Scientist: The surface this nanobody covers is a largely hydrophobic patch of helices and adjoining loops, with some charged and polar side chains, on ribosomal RNA large subunit methyltransferase H from Gemmatimonadota. Numbering runs sequentially along each chain, with no antibody scheme.

The target is: MKVAVGVIGRAKGAVGDAISEYETRTRRYFTFESAELKEVAYRGRGDAPRVRDEEGKRLLARVPAGCDIVALHETGKAWDSPKLAAYLSDLQVRASPGAAFLIGGAYGLSDEILSRATHLLSLGAFTLPHEVARLVLTEQLYRAGTILRGEPYHKGRE

The starting nanobody, our first baseline, is: QVQLQESGGGLVQPGGSLRLSCAASGFTFEPYVLYWVRQAPGEGREWVSVIIIFVNRLYYADSVKGRFTIARDNVKNTLYLLMDSLKSDDTAVYYCAALVMDPETLPSSGHWGQGTQVTVSS

Backbone model:
Amino acid sequence: MKVAVGVIGRAKGAVGDAISEYETRTRRYFTFESAELKEVAYRGRGDAPRVRDEEGKRLLARVPAGCDIVALHETGKAWDSPKLAAYLSDLQVRASPGAAFLIGGAYGLSDEILSRATHLLSLGAFTLPHEVARLVLTEQLYRAGTILRGEPYHKGRE
Amino acid sequence: QVQLQESGGGLVQPGGSLRLSCAASGFTFEPYVLYWVRQAPGEGREWVSVIIIFVNRLYYADSVKGRFTIARDNVKNTLYLLMDSLKSDDTAVYYCAALVMDPETLPSSGHWGQGTQVTVSS
């Protein structure tokens, strides 16, 4: 089962380092991959729909065949950590190819992604920078892995 | 229940300073992320500054870097936004927000205050 994260833009500095650490931890539990897709240049007023659609095509091109699309969006359902773990467990039980979690750029996710998404997920973090939302998601994926294996994790927070 | 209450807004001239406070109560578990968001009239919500608790990092929007400082007082359970060199573009309602770690509600525990008005006008 694959767990993929597709994001528009790159994470740098301390946030990027933290993302890399949690991606490494997540690979202990899943076949995990992440892709940083290049932002589309904004040309000026009225260009947001075009940018959104082009970025959406880049994201969709990186979704592995047969995977669920989980779009991070403010109107999505809020999942707690046990719910995320249960979702991933259900994919494993069903022998699903996996799930791709998609995070849009500054102009949001395309309508095509939102219409094709198996789930809309809210972290309560859509007003956060996309790098911070990515870090939160990646930590939650690691946490889900620890839940599925019955491993303690809560002591690692400080 | 988690409760957030902002204060410290007001009318200020360009170049002036304000300190916003966010009193937080009702956390059963440590906050995951604490942040400030603003909304100018007729516009969407824009993030301003973030404390990412679980990695102990601060993050600022480019529009406020070098002018605003986010801080947390763990003893008083209060989040601050120190705003210097204020511009007319900073006029907005400012909200504090929290994403909390709760076994029953994470990551769903996005909590928002009522907002405090900041007006920068000459």

Colleague: Every structure and binding effect we discuss is a computed prediction, not an experimental finding.

Scientist: The binder's Phe54, in CDR2, rests against target Tyr22, Leu135, Val136 and Glu139. Would you estimate that F54M improves, impairs or maintains binding?

Colleague: It likely impairs it severely, so Phe54 stays. The candidate has no reliable bound arrangement. A flexible methionine probably cannot cover this surface as the broad, flat ring does.

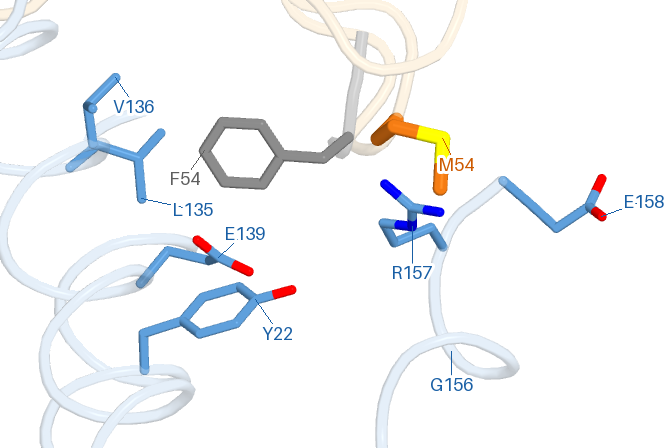
F54M is overlaid on the baseline pose near target Tyr22, Leu135, Val136 and Glu139, with the old side chain gray, the new one orange and target residues blue. The close-ups each come from a single predicted structure, whose polar contacts are dashed; a bond that most other predictions lack is treated as absent in the text.

Scientist: Nearby, binder Ile52 touches target Val132 and Leu135. True or false: I52L costs some binding.

Colleague: False; predicted binding is about the same, and the baseline stands. Leu52 keeps only Val132, and the binder shifts, losing contacts with target Tyr22, Arg143 and Asp80. Those losses leave the even result unexplained.

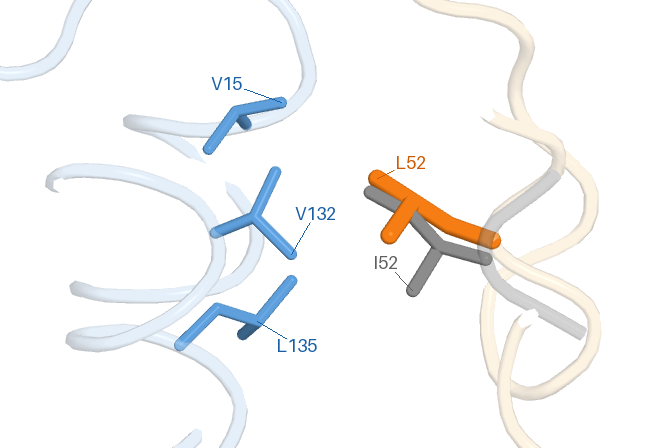
I52L is shown with target Val15, Val132 and Leu135.

Scientist: In CDR3, Met101 lies against target Arg143. How does M101R stack up against the baseline?

Colleague: Behind it on predicted binding, so methionine remains. No dependable pose emerges, but placing a positive charge beside the target's arginine plausibly causes repulsion.

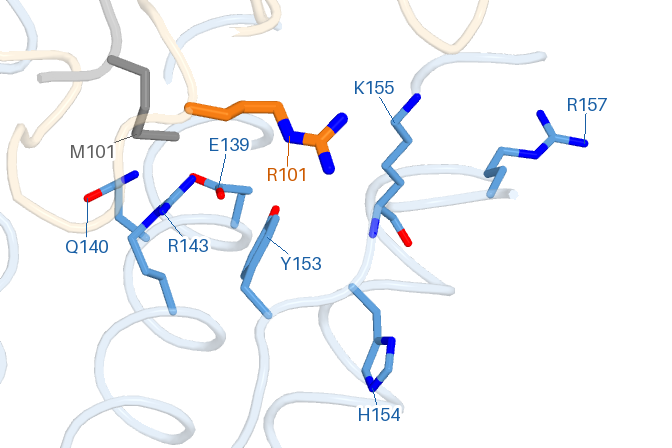
M101R is shown with target Glu139, Gln140 and Arg143.

Scientist: Val50, in CDR2, only grazes target Pro129 and Val132. Does V50F tend to improve or spoil binding?

Colleague: It is predicted to spoil it badly and is dropped. The binder cannot be placed with confidence. A light contact need not mean spare room, and a rigid ring may not fit.

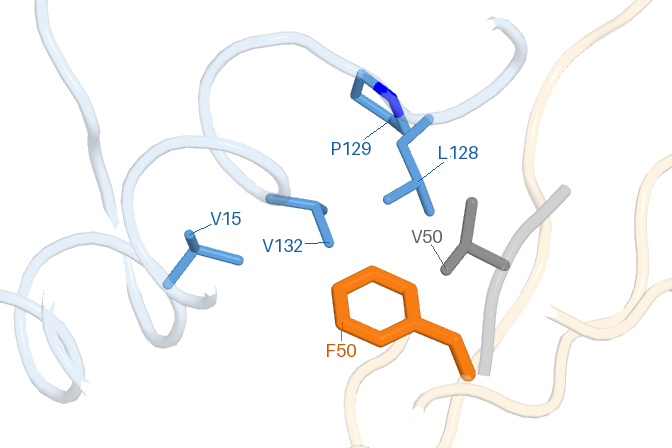
V50F is shown beside target Leu128, Pro129 and Val132.

Scientist: Ser108, in CDR3, contacts target Ala78. Would you expect S108T to destabilise the complex?

Colleague: Yes, it is likely destabilised a great deal, so the baseline holds. Without a trustworthy pose the cause is uncertain, though threonine's branch right next to the backbone may crowd the loop.

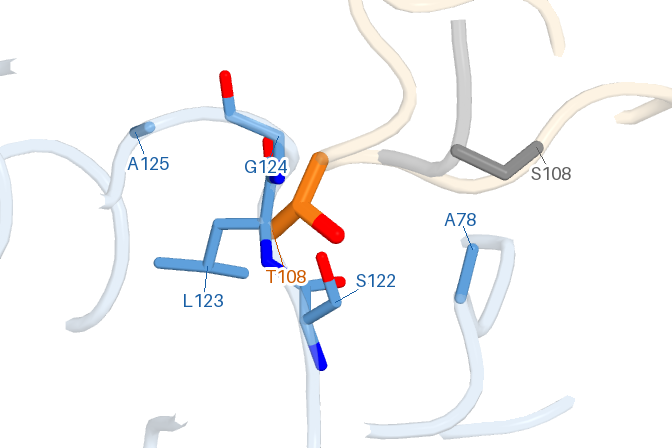
S108T is overlaid on the baseline pose near target Ala78, Leu123 and Gly124.

Scientist: Back to binder Phe54 and its seat on target Tyr22, Leu135, Val136 and Glu139. Pick the word for binding with F54P: stronger or weaker?

Colleague: Weaker, as modelled, and phenylalanine is kept. The bound arrangement is uncertain. Proline removes the aromatic surface and restricts the backbone, and either could matter.

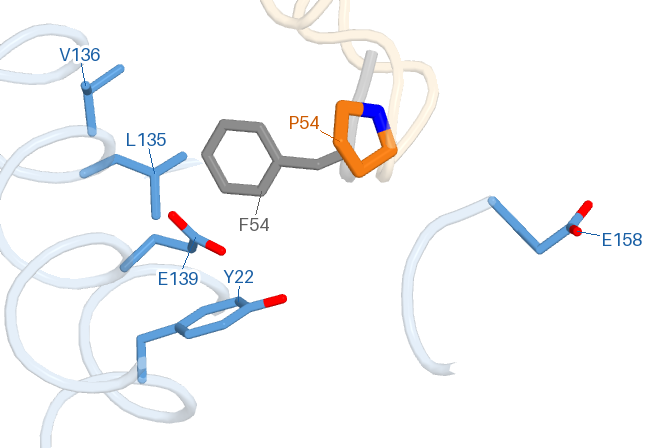
F54P is overlaid on the baseline pose among target Tyr22, Leu135, Val136 and Glu139.

Scientist: Leu106, in CDR3, shares a backbone-to-backbone hydrogen bond with target Asp80. Does L106I improve, impair or maintain binding?

Colleague: It likely impairs it, so leucine stays. No convincing pose results. Even a backbone bond can depend on the side chain, and isoleucine's earlier branch may favor a different loop shape.

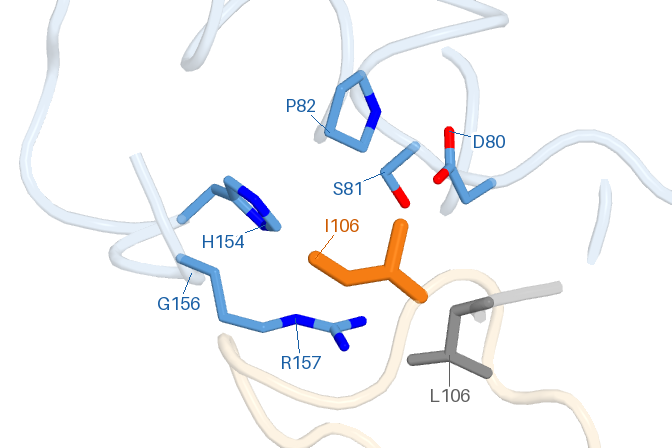
L106I is shown with target Asp80, Ser81 and Pro82.

Scientist: Arg57, in CDR2, leans on target Ala14. True or false: R57I costs the binder some binding.

Colleague: False; predicted binding rises greatly, and this becomes the baseline. Ile57 touches both Ala14 and Val15 of the target, nonpolar residues that probably suit a compact hydrocarbon better than a long, charged chain. Elsewhere, binder Tyr35 gains a hydrogen bond to the backbone of target Phe126, and binder Val37 meets that same residue. Binder Leu106 loses its bond to target Asp80, and binder Pro107 leaves target Leu123.

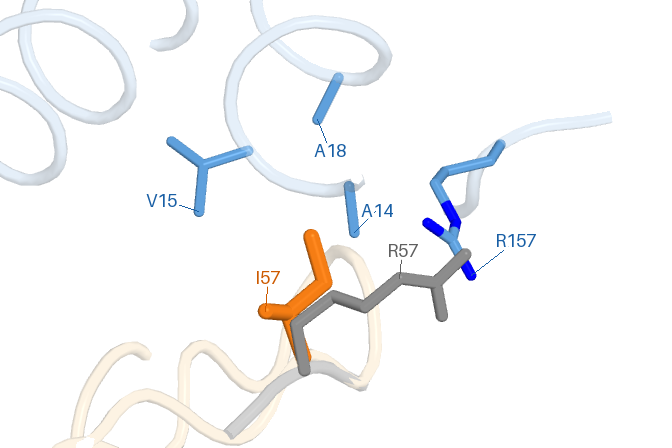
R57I is shown beside target Ala14, Val15 and Ala18.

Scientist: Binder Val50 now sits against target Pro129. How does V50M compare with the new baseline?

Colleague: Roughly level in predicted binding, so it is not adopted. Met50 adds target Val132 and the pose shifts. Binder Tyr32 and Leu99 gain contacts, while binder Tyr35 and Met101 lose some. The flexible chain seems to be accommodated, with gains and losses perhaps cancelling.

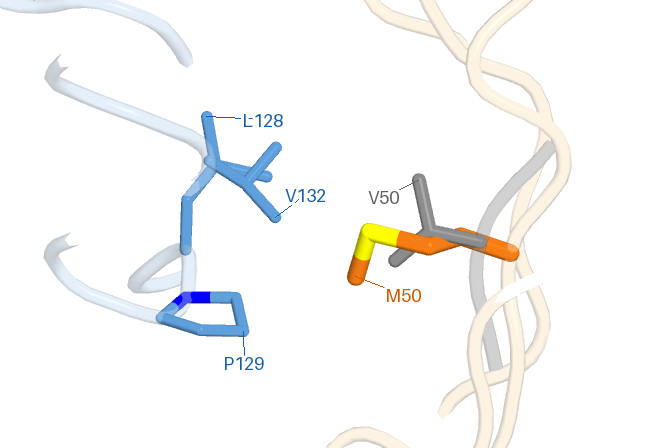
V50M is shown with target Leu128, Pro129 and Val132.

Scientist: Val55, in CDR2, touches target Ala18. Can you tell me whether V55Y tends to improve or spoil binding?

Colleague: It is expected to spoil it severely, and valine stays. Tyr55 reaches target Tyr22 as well as Ala18, but binder Tyr32 loses its hydrogen bonds to target Glu139 and Gln140, and binder Tyr35 loses packing against target Phe126. Fitting the larger ring apparently disturbs the wider interface.

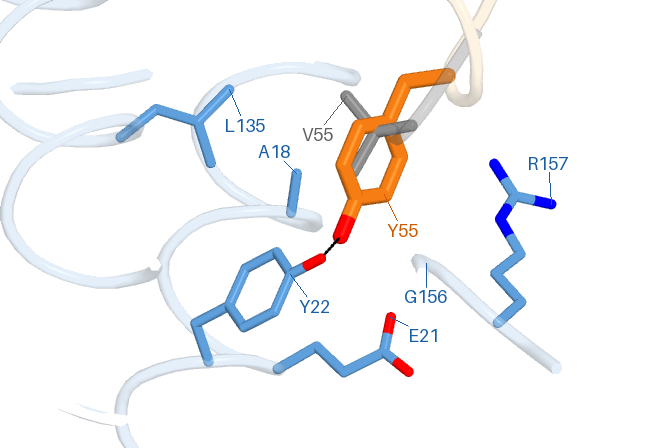
V55Y is shown near target Ala18, Glu21 and Tyr22.

Scientist: Binder Ile57 covers target Ala14 and Val15. Would you expect I57Y to destabilise the complex?

Colleague: Yes, it is likely destabilised, so isoleucine remains. Tyr57 touches the same residues, so the contacts don't explain the drop. An aliphatic shape may simply fit better.

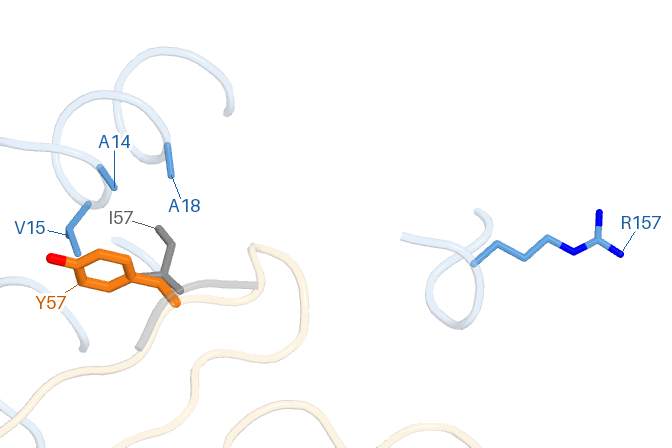
I57Y is shown beside target Ala14, Val15 and Ala18.

Scientist: Take binder Val55 again, against target Ala18. Is binding with V55D stronger or weaker?

Colleague: Weaker, by prediction, and the baseline is unchanged. Asp55 forms a hydrogen bond with target Tyr22 but lies close to target Glu21. Repulsion between the negative charges, along with lost nonpolar contact, probably outweighs the bond.

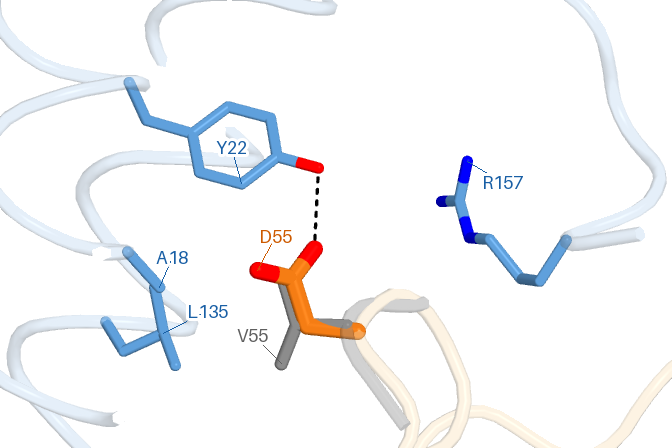
V55D is shown with target Ala18, Tyr22 and Leu135.

Scientist: Binder Phe54 still contacts target Tyr22, Leu135, Val136 and Glu139. What is your estimate for F54H: does it improve, impair or maintain binding?

Colleague: It likely impairs it greatly and is set aside. His54 trades those partners for target Lys155. Binder Leu99 gains target Val136, but binder Tyr32, Val55 and Met101 all lose interactions. With the methionine and proline candidates, this suggests the site prefers a ring that is both large and nonpolar.

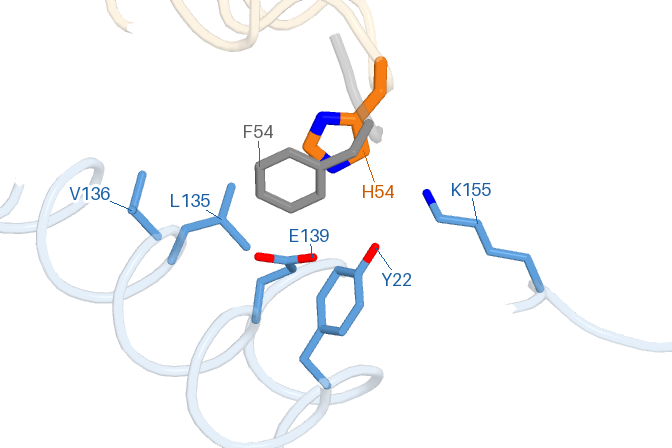
F54H is shown with target Tyr22, Leu135, Val136, Glu139 and Lys155.

Scientist: Leu99, in CDR3, just brushes target Leu123, Gly124 and Leu128. True or false: L99D costs binding.

Colleague: True, the predicted loss is large, so leucine is retained. The candidate finds no well-defined pose. Aspartate would presumably shed water in these nonpolar surroundings with no opposite charge to compensate.

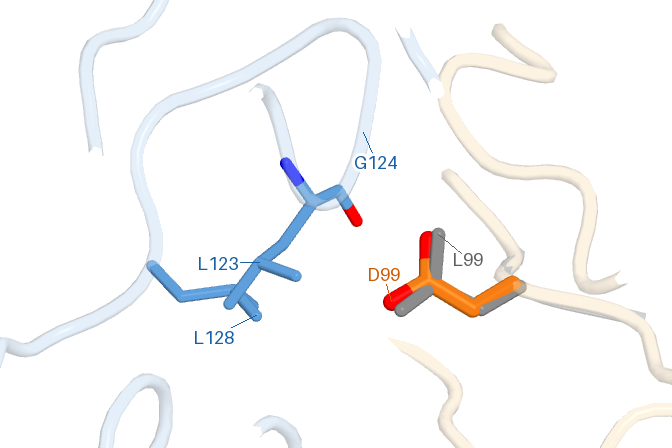
L99D is overlaid on the baseline pose near target Leu123, Gly124 and Leu128.

Scientist: In this baseline, binder Ser108 has no consistent contact with the target. How does S108L stack up?

Colleague: Ahead on predicted binding, and it becomes the baseline. Leu108 reaches target Leu123 and Gln140. Binder Val37 moves from target Phe126 to Thr127, which binder Trp47 also picks up, and binder Val55 regains target Tyr22. Leucine is longer than threonine and branches farther out, so it may fill space without crowding the backbone, although the two substitutions start from different baselines.

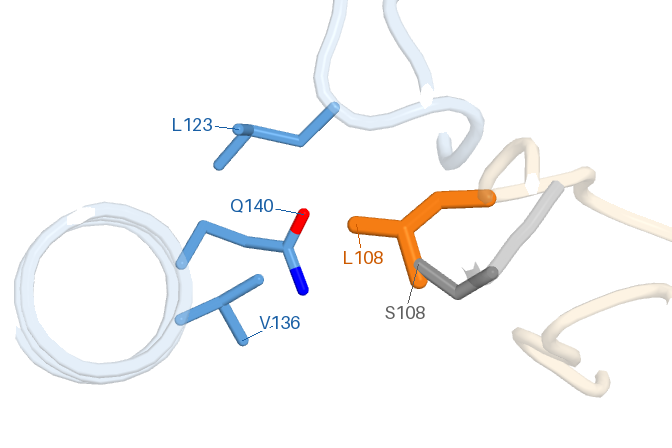
S108L is shown with target Leu123, Val136 and Gln140.

Scientist: Tyr35, in CDR1, hydrogen-bonds to the backbone of target Phe126 and rests on target Leu128. Which word fits binding with Y35L: stronger or weaker?

Colleague: Much weaker, as computed, so tyrosine stays. Leu35 touches Phe126 but loses both the bond and the Leu128 contact. Binder Val50 gains target Val132, while binder Val37, Val55 and Leu99 lose contacts. Ring and hydroxyl may both matter, but this substitution removes them together.

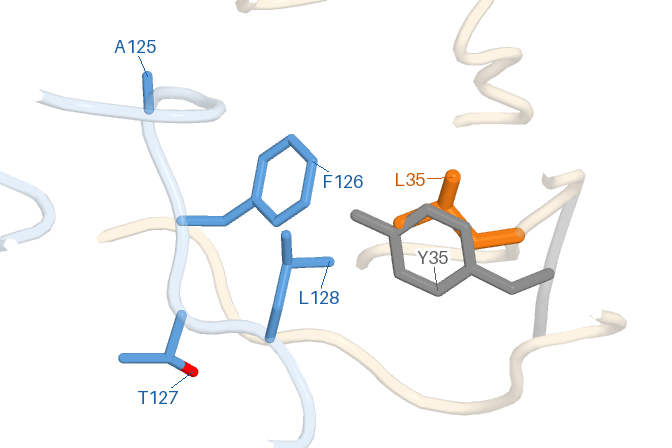
Y35L is shown beside target Ala125, Phe126, Thr127 and Leu128.

Scientist: Which design comes out best overall?

Colleague: The one carrying R57I and S108L. Its interface is modelled with confidence, and its predicted binding is far better than the starting nanobody's.

Its sequence is: QVQLQESGGGLVQPGGSLRLSCAASGFTFEPYVLYWVRQAPGEGREWVSVIIIFVNILYYADSVKGRFTIARDNVKNTLYLLMDSLKSDDTAVYYCAALVMDPETLPLSGHWGQGTQVTVSS

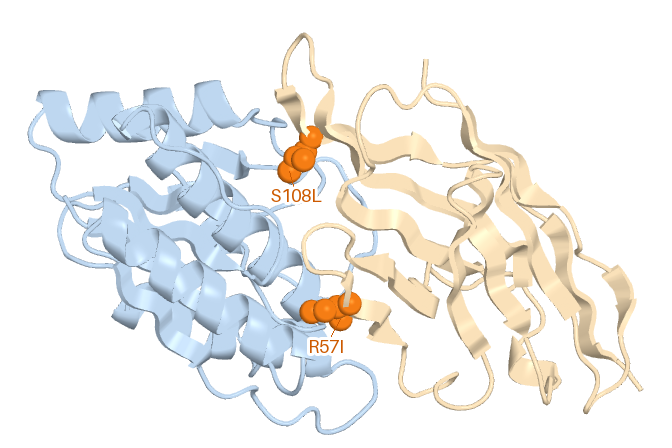
The final complex is shown with the target pale blue, the binder pale orange, and the R57I and S108L side chains as orange spheres.

Scientist: So what does this target want from a binder?

Colleague: The predictions favor nonpolar side chains of well-matched shape. CDR2 covers the target's helices, with phenylalanine at 54 against Tyr22, Leu135, Val136 and Glu139, a small valine at 55 against Ala18 and Tyr22, and isoleucine at 57 against Ala14 and Val15. Binder positions 50 and 52 tolerate methionine and leucine respectively, without gain. In CDR3, the favored residues are leucine at 99, 106 and 108, and uncharged methionine at 101 beside target Arg143.

The binder's tyrosines combine packing with hydrogen bonds: Tyr35 to the backbone of target Phe126, Tyr32 to target Glu139 and Gln140, and Tyr59 to target Glu131. Framework residues Val37, Trp47 and Trp112 cover the target loop from Phe126 to Pro129. Of these tyrosines and framework residues, only Tyr35 is probed by a substitution.

On the binder, the predictions argue against charges at 55, 57, 99 and 101, aromatic rings at 50, 55 and 57, branching next to the backbone at 106 and 108, and replacing Phe54 or Tyr35. They favor an added contact only when the interface as a whole can accommodate it.